Q: How does a binder grip a strand surface where greasy side chains lie among charges of both signs?

A: It must cover the nonpolar parts without stranding polar groups away from water or a partner. Here that task falls to a nanobody, and the target is a lipid/polyisoprenoid-binding YceI-like domain-containing protein from a Flavobacteriaceae bacterium.

Q: The target sequence is: MKKTLLFTLLISVNLCSQEFWEIDSNSSFIKYSGNHFLHNWDAQNDEISGLLNIENGTIDNVGVIAKVKDFNSGNSSLDSNAMRVVEALQYPNVIFRSSLIEQNDDRVYLEGVLEFHGIKQNLKVEGKIESLEDQIKINMDFIIKLSDFEIKRPSLLFRKVEDEILVEINLNFDPA

The starting nanobody is: EVQLVESGGGLVQAGGSLRLSCVASGITLSKAITAWYRQPPGNERDWVATIYDDDTGYADSVKGRFTVSRDNAKNTLYLQMNSLEPEDTATYYCWDLLRDIWGQGTLVTVSS

Predicted complex (target, then binder):
Amino acid sequence: MKKTLLFTLLISVNLCSQEFWEIDSNSSFIKYSGNHFLHNWDAQNDEISGLLNIENGTIDNVGVIAKVKDFNSGNSSLDSNAMRVVEALQYPNVIFRSSLIEQNDDRVYLEGVLEFHGIKQNLKVEGKIESLEDQIKINMDFIIKLSDFEIKRPSLLFRKVEDEILVEINLNFDPA
Amino acid sequence: EVQLVESGGGLVQAGGSLRLSCVASGITLSKAITAWYRQPPGNERDWVATIYDDDTGYADSVKGRFTVSRDNAKNTLYLQMNSLEPEDTATYYCWDLLRDIWGQGTLVTVSS
């Protein structure tokens, strides 16, 4: 009795799962707060574009771009002066791109490059992350220094604007 | 592997027009934030235009003369350059924000 061995060739196909999520500008913002001896101000940008790449179920990287002109303090003279100070006509974009993202529970750690005023600076920040079925929320606070971006700090009443700027990030991503 | 390939550069007289192309592979341009940059001889790379979805942005020096667009079927980014001036002479690059991928560049020379 001869048994014919039927050899079935199994072709294993390695599927890489890649998803892109995009910033929902209606629910996302970047806010900065500046300080001077006599007054403080903030400005908010609600016109943010960005993409988040998920590869094999893990957030792989994120890119964010915003126009300097879209930061609004509620004071048009302040906004015009800010644009002149950061030379927004020559350097109209603020760009962040991650090089490392690590998530542990509700915490996220980001390393990347922030480009502002034509100057690139390494940025290492930690924040909160919430992953839902159809939404990813990232919230962060961090400090930048105007001098690190070669910005000449303006003076008011013989005192310069403080070098440190507090940045608050609230980003909501939807599946693209 | 993600790749961006520019083409369409060349020598053109002032007042002329050129259309640059950037063919993408490994990414879908309709889901990308992409831009054109240019590097004049001996100078830094300058931002020219950005496109994401239906939103576009332009450097003031090119606004009204240059138009960025995308053909999703060909996965190709375009830069239409009109009313060219000698100061537009540069190597033009396309760029993908998310991956920081640059093309090899295409040289545009505008002669008087």

What kind of evidence is there?

A: Every structure and effect on binding is a computed guess, presumably reasonable but unmeasured. Numbering runs sequentially along each chain, without an antibody scheme.

Q: Would L97F/L98D be a step backward for this binder?

A: Yes, predicted binding worsens greatly. In the binder's CDR3, Leu97 rests on target Gly63 and Ile65, while Leu98 nestles among target Phe20, Leu51, Asn61 and Val62. The mutant has no reliable pose. Extra bulk or a buried charge could be responsible.

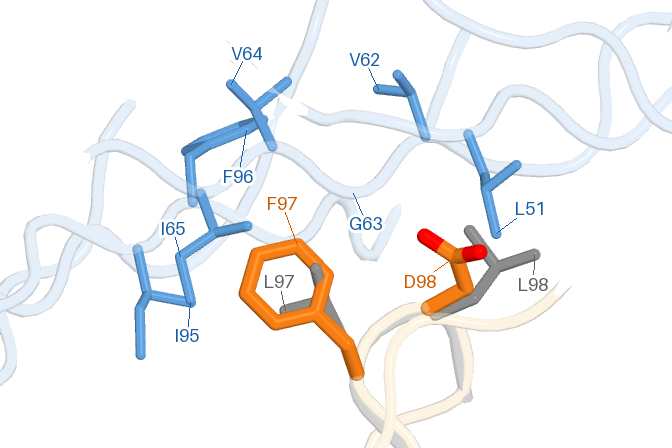
L97F/L98D is laid onto the earlier pose near target Leu51, Gly63 and Ile65, with old side chains gray, new ones orange and target residues blue. Throughout, dashed lines are the polar contacts of just the one model drawn; the text goes by what most predictions agree on, which may be fewer bonds.

Q: Would Y52F make the starting design bind any differently?

A: Yes, more weakly, by prediction. Tyr52 in CDR2 hydrogen-bonds to target Glu22 and touches target Leu51. Phenylalanine lacks only the hydroxyl, yet the pose becomes uncertain, suggesting that the hydrogen bond matters.

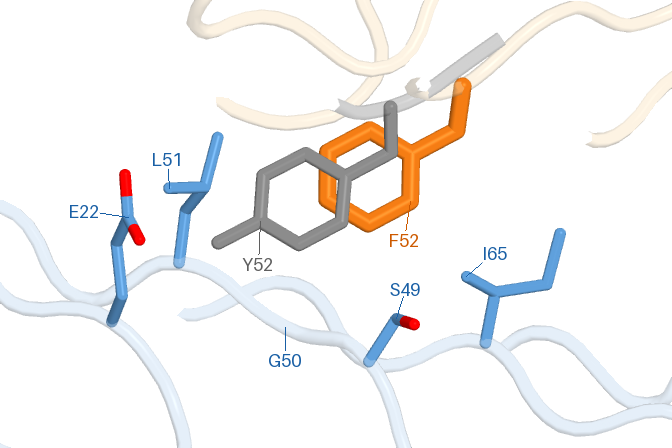
Y52F is shown with target Glu22, Gly50 and Leu51.

Q: What does T50Y/D53K do to affinity?

A: It raises predicted affinity, making this mutant the current lead. In CDR2, Thr50 only grazes target Ile65, whereas Tyr50 lies against it and target Asn93. Binder Asp53 has no steady partner, but Lys53 forms a salt bridge with target Glu22. Binder Asp55 also pairs with target Lys67, although binder Trp95 and Leu97 lose target Ile95 and Ile65, respectively. Either substitution could supply the gain.

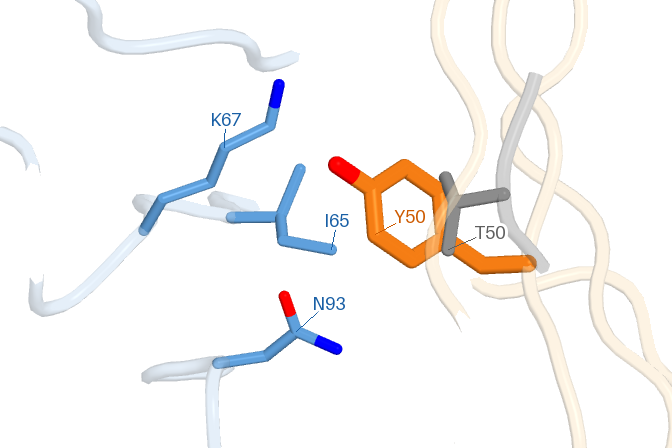
T50Y is shown with target Ile65, Lys67 and Asn93.

Q: Would K53V/D55S set the binder back?

A: Yes, modelled binding worsens. The neutral replacements give up the salt bridges to target Glu22 and Lys67 and find no steady contacts. Those losses probably outweigh the packing gained elsewhere, though their shares are unknown.

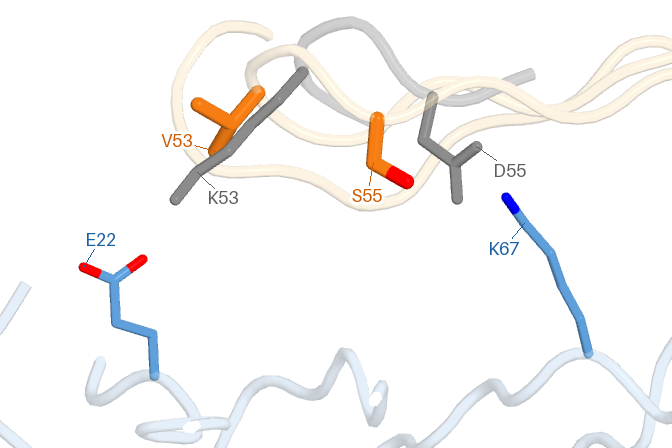
K53V/D55S is shown with target Glu22 and Lys67.

Q: Would the L98V mutant bind differently from the current lead?

A: Yes, it is expected to bind more weakly. Binder Leu98 reaches target Phe20, Leu51, Asn53, Asn61 and Val62, of which valine keeps only Leu51 and Asn61. Being nonpolar seems insufficient without leucine's reach.

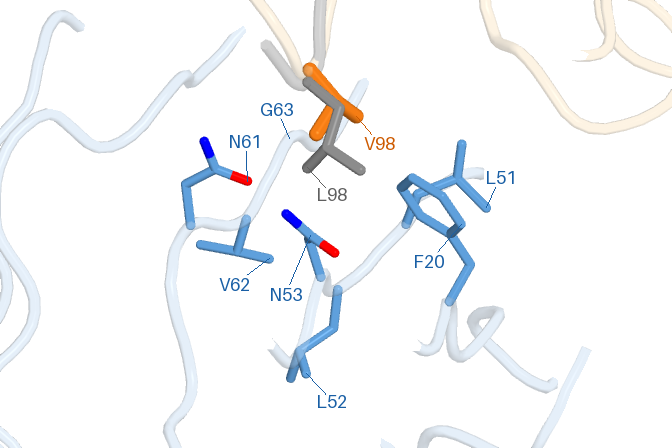
L98V is shown with target Phe20, Leu51, Asn61 and Val62.

Q: What happens to affinity with K53E/L97Y?

A: Predicted affinity falls sharply, and no trustworthy pose emerges. Binder Glu53 puts a negative charge where lysine pairs with target Glu22, and Tyr97 brings a large ring where leucine meets target Gly63. Repulsion and crowding are both plausible.

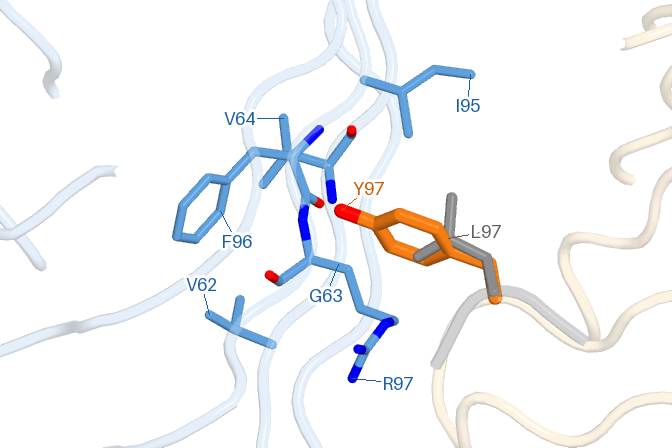
L97Y is laid onto the earlier pose near target Gly63, Ile95 and Arg97.

Q: Is G57D a step backward?

A: No, a predicted step forward, and it joins the current lead. Gly57 in CDR2 has no lasting contact, while aspartate lies against target Lys67 and forms a salt bridge, the likely source of the gain. Binder Tyr52 also picks up target Leu51, while binder Tyr50 loses its packing against target Asn93.

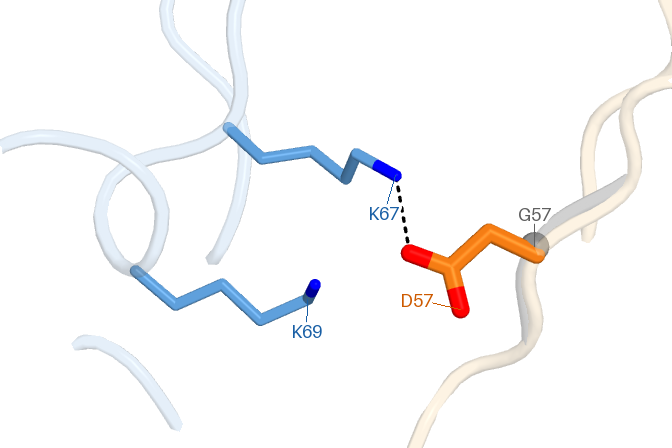
G57D is shown near target Lys67 and Lys69, with the old binder laid onto the new pose.

Q: Would A32V/R99T change how the nanobody binds?

A: Yes, computed binding is stronger, and both substitutions are kept. In CDR1, Ala32 merely brushes target Leu51, whereas valine covers it and target Phe20. In CDR3, Arg99 hydrogen-bonds to target Gln18, while threonine just skims target Arg97. Framework Glu44 gains packing and a hydrogen bond with target Tyr91. Fuller nonpolar coverage may help, but neither substitution is isolated.

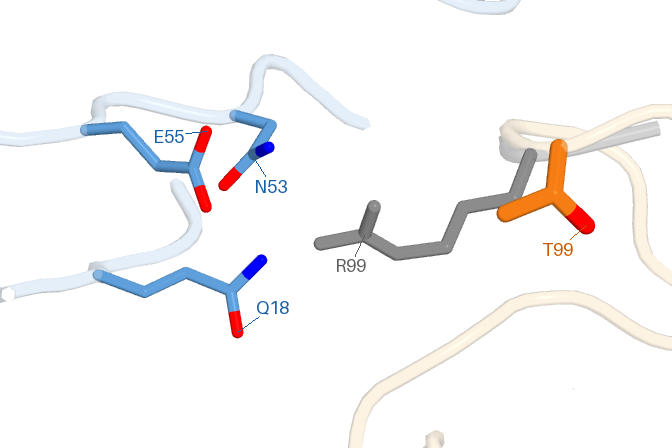
R99T is shown with target Gln18, Asn53 and Glu55.

Q: What does Y50M/L98Y do to affinity?

A: It greatly reduces predicted affinity, leaving no dependable pose. The binder loses the ring lying on target Ile65, and tyrosine may be too bulky for leucine's niche beside target Phe20 and Leu51. The two effects cannot be separated.

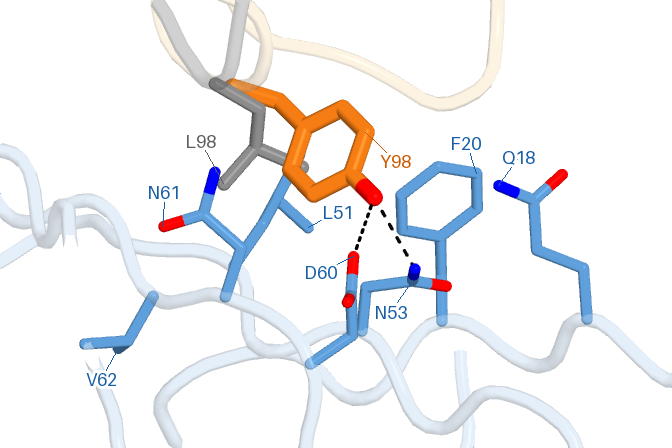
L98Y is shown with target Phe20, Leu51, Asn61 and Val62.

Q: Would D55S alone be a setback?

A: No, predicted binding improves, and this becomes the current lead. Binder Asp55 no longer holds target Lys67, which pairs with binder Asp57, and serine has no steady contact either. Binder Leu97 regains target Ile65, but the contacts offer no direct explanation. Evidently a substitution from a losing pair can help in another setting.

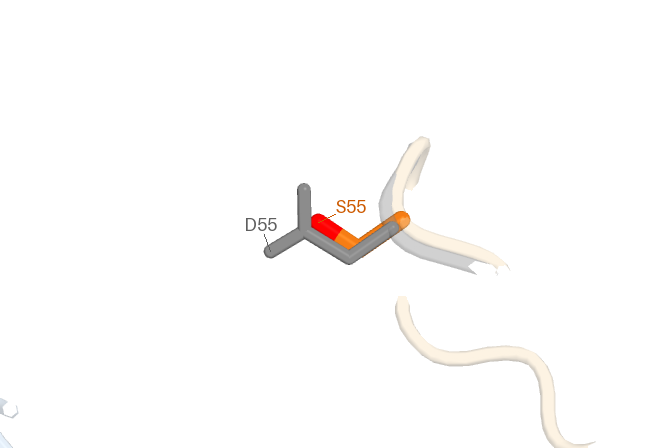
D55S is shown with no target residue close enough to draw.

Q: Would L97M/L98S leave binding any different?

A: Yes, far weaker by prediction, with the pose unresolved. Small, polar serine probably cannot replace binder Leu98 against target Phe20 and Leu51. Flexible methionine may also sit less well over target Gly63 and Ile65.

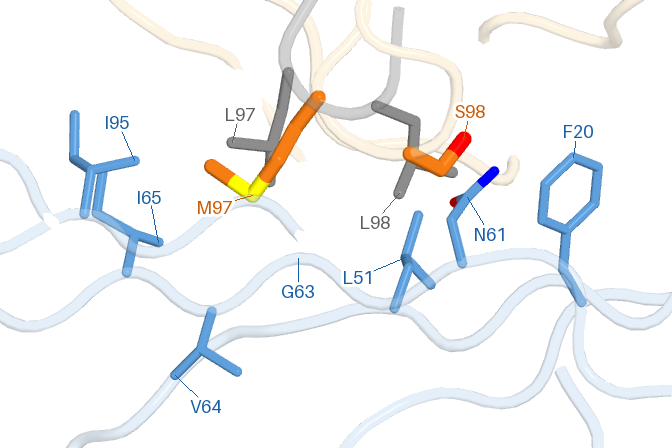
L97M/L98S is shown with target Phe20, Leu51, Gly63 and Ile65.

Q: How does Y52Q/D100N affect affinity?

A: It leaves predicted affinity about the same, so the current lead stays. Binder Gln52 loses tyrosine's packing but keeps the hydrogen bond to target Glu22 and adds one to the backbone of target Gly50. In CDR3, Asn100 still touches target Arg97, with a hydrogen bond replacing the salt bridge. Binder Asp60 also pairs with target Lys69. Gains and losses may cancel.

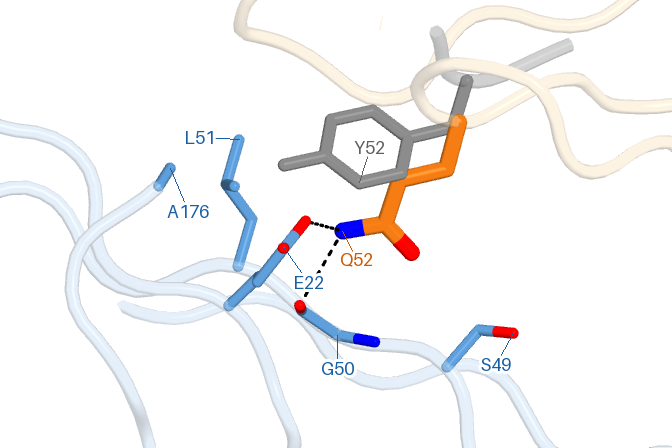
Y52Q is shown with target Glu22, Gly50 and Leu51.

Q: Would L97Y by itself be a step backward?

A: Yes, a large one in the predictions. Binder Leu97 fits over target Gly63 and Ile65, while the mutant cannot be placed confidently. Since glycine has no side chain, leucine presumably sits close to the target's backbone, with little room for a ring and its hydroxyl.

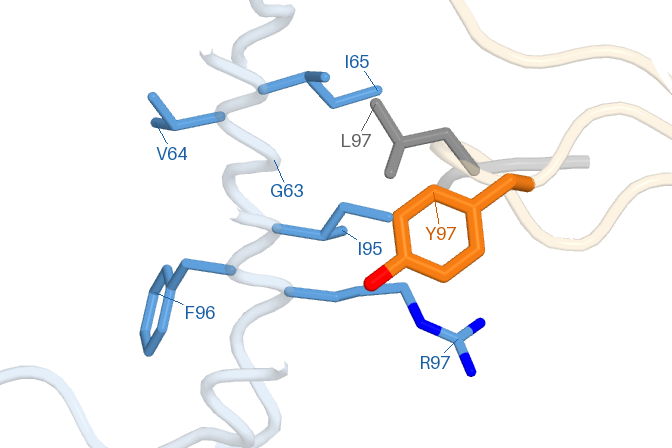
L97Y is shown with target Gly63, Ile65 and Ile95.

Q: Would the I33R/L97V mutant bind any differently?

A: Yes, modelled binding is much weaker, with no convincing pose. Ile33 in CDR1 covers target Gly50 and Leu51, an unlikely home for a long, charged arginine. Valine may also fall short of target Gly63 and Ile65, so the blame is unsettled.

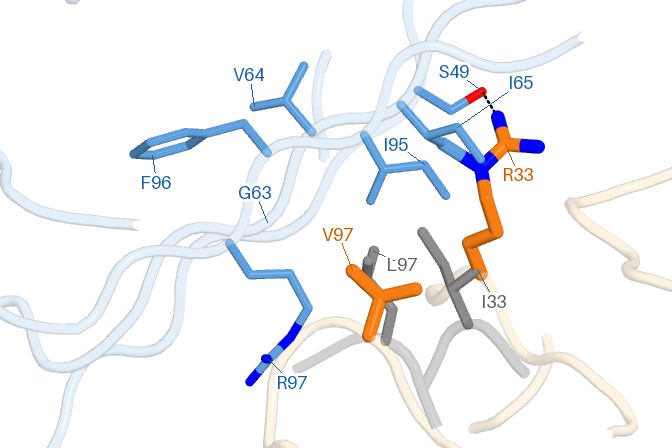
I33R/L97V is shown with target Ser49, Gly63 and Ile65.

Q: What does V32T/L98N do to affinity?

A: It cuts predicted affinity steeply. Binder Val32 leans on target Phe20, while threonine scarcely reaches target Leu51. Binder Asn98 hydrogen-bonds to target Asn61 and the Leu51 backbone, but leucine's packing is gone. Polar bonds apparently do not repay the nonpolar contact lost across the two positions.

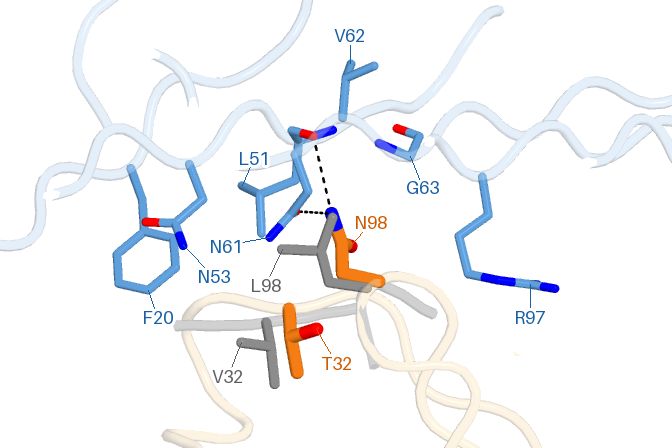
V32T/L98N is shown with target Phe20, Leu51 and Asn61.

Q: Which design comes out best overall?

A: The one carrying A32V/T50Y/D53K/D55S/G57D/R99T, predicted to bind far better than the start, with a confidently modelled interface.

Its sequence is: EVQLVESGGGLVQAGGSLRLSCVASGITLSKVITAWYRQPPGNERDWVAYIYKDSTDYADSVKGRFTVSRDNAKNTLYLQMNSLEPEDTATYYCWDLLTDIWGQGTLVTVSS

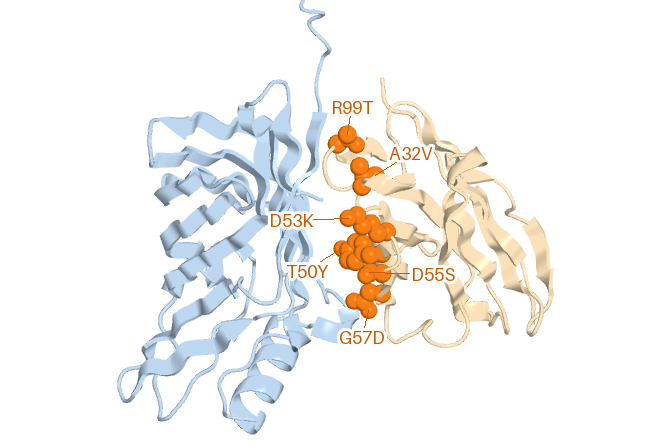
The final complex is shown with the target pale blue, the binder pale orange and side chains that differ from the start as orange spheres.

Q: What does this target want from a binder?

A: The predictions favor a closely fitted nonpolar core. Binder Leu98 sits against target Phe20, Leu51, Asn61 and Val62, and binder Leu97 over target Gly63 and Ile65. Binder Val32 and Ile33 extend that cover, while the binder's aromatic Trp47, Tyr50 and Trp95 meet target Pro92, Ile65 and Ile95, respectively.

Around the core, they favor matched polar partners: a hydrogen-bonding side chain at binder position 52 and lysine at 53 for target Glu22, aspartate at 57 for target Lys67, and aspartate or perhaps asparagine at 100 for target Arg97.

They argue against shortening binder Leu98 to valine, putting tyrosine at 97, or stripping the hydrogen bond from 52. Polar or charged residues in the core and an acid facing target Glu22 also look unfavorable, though that evidence comes only from paired substitutions.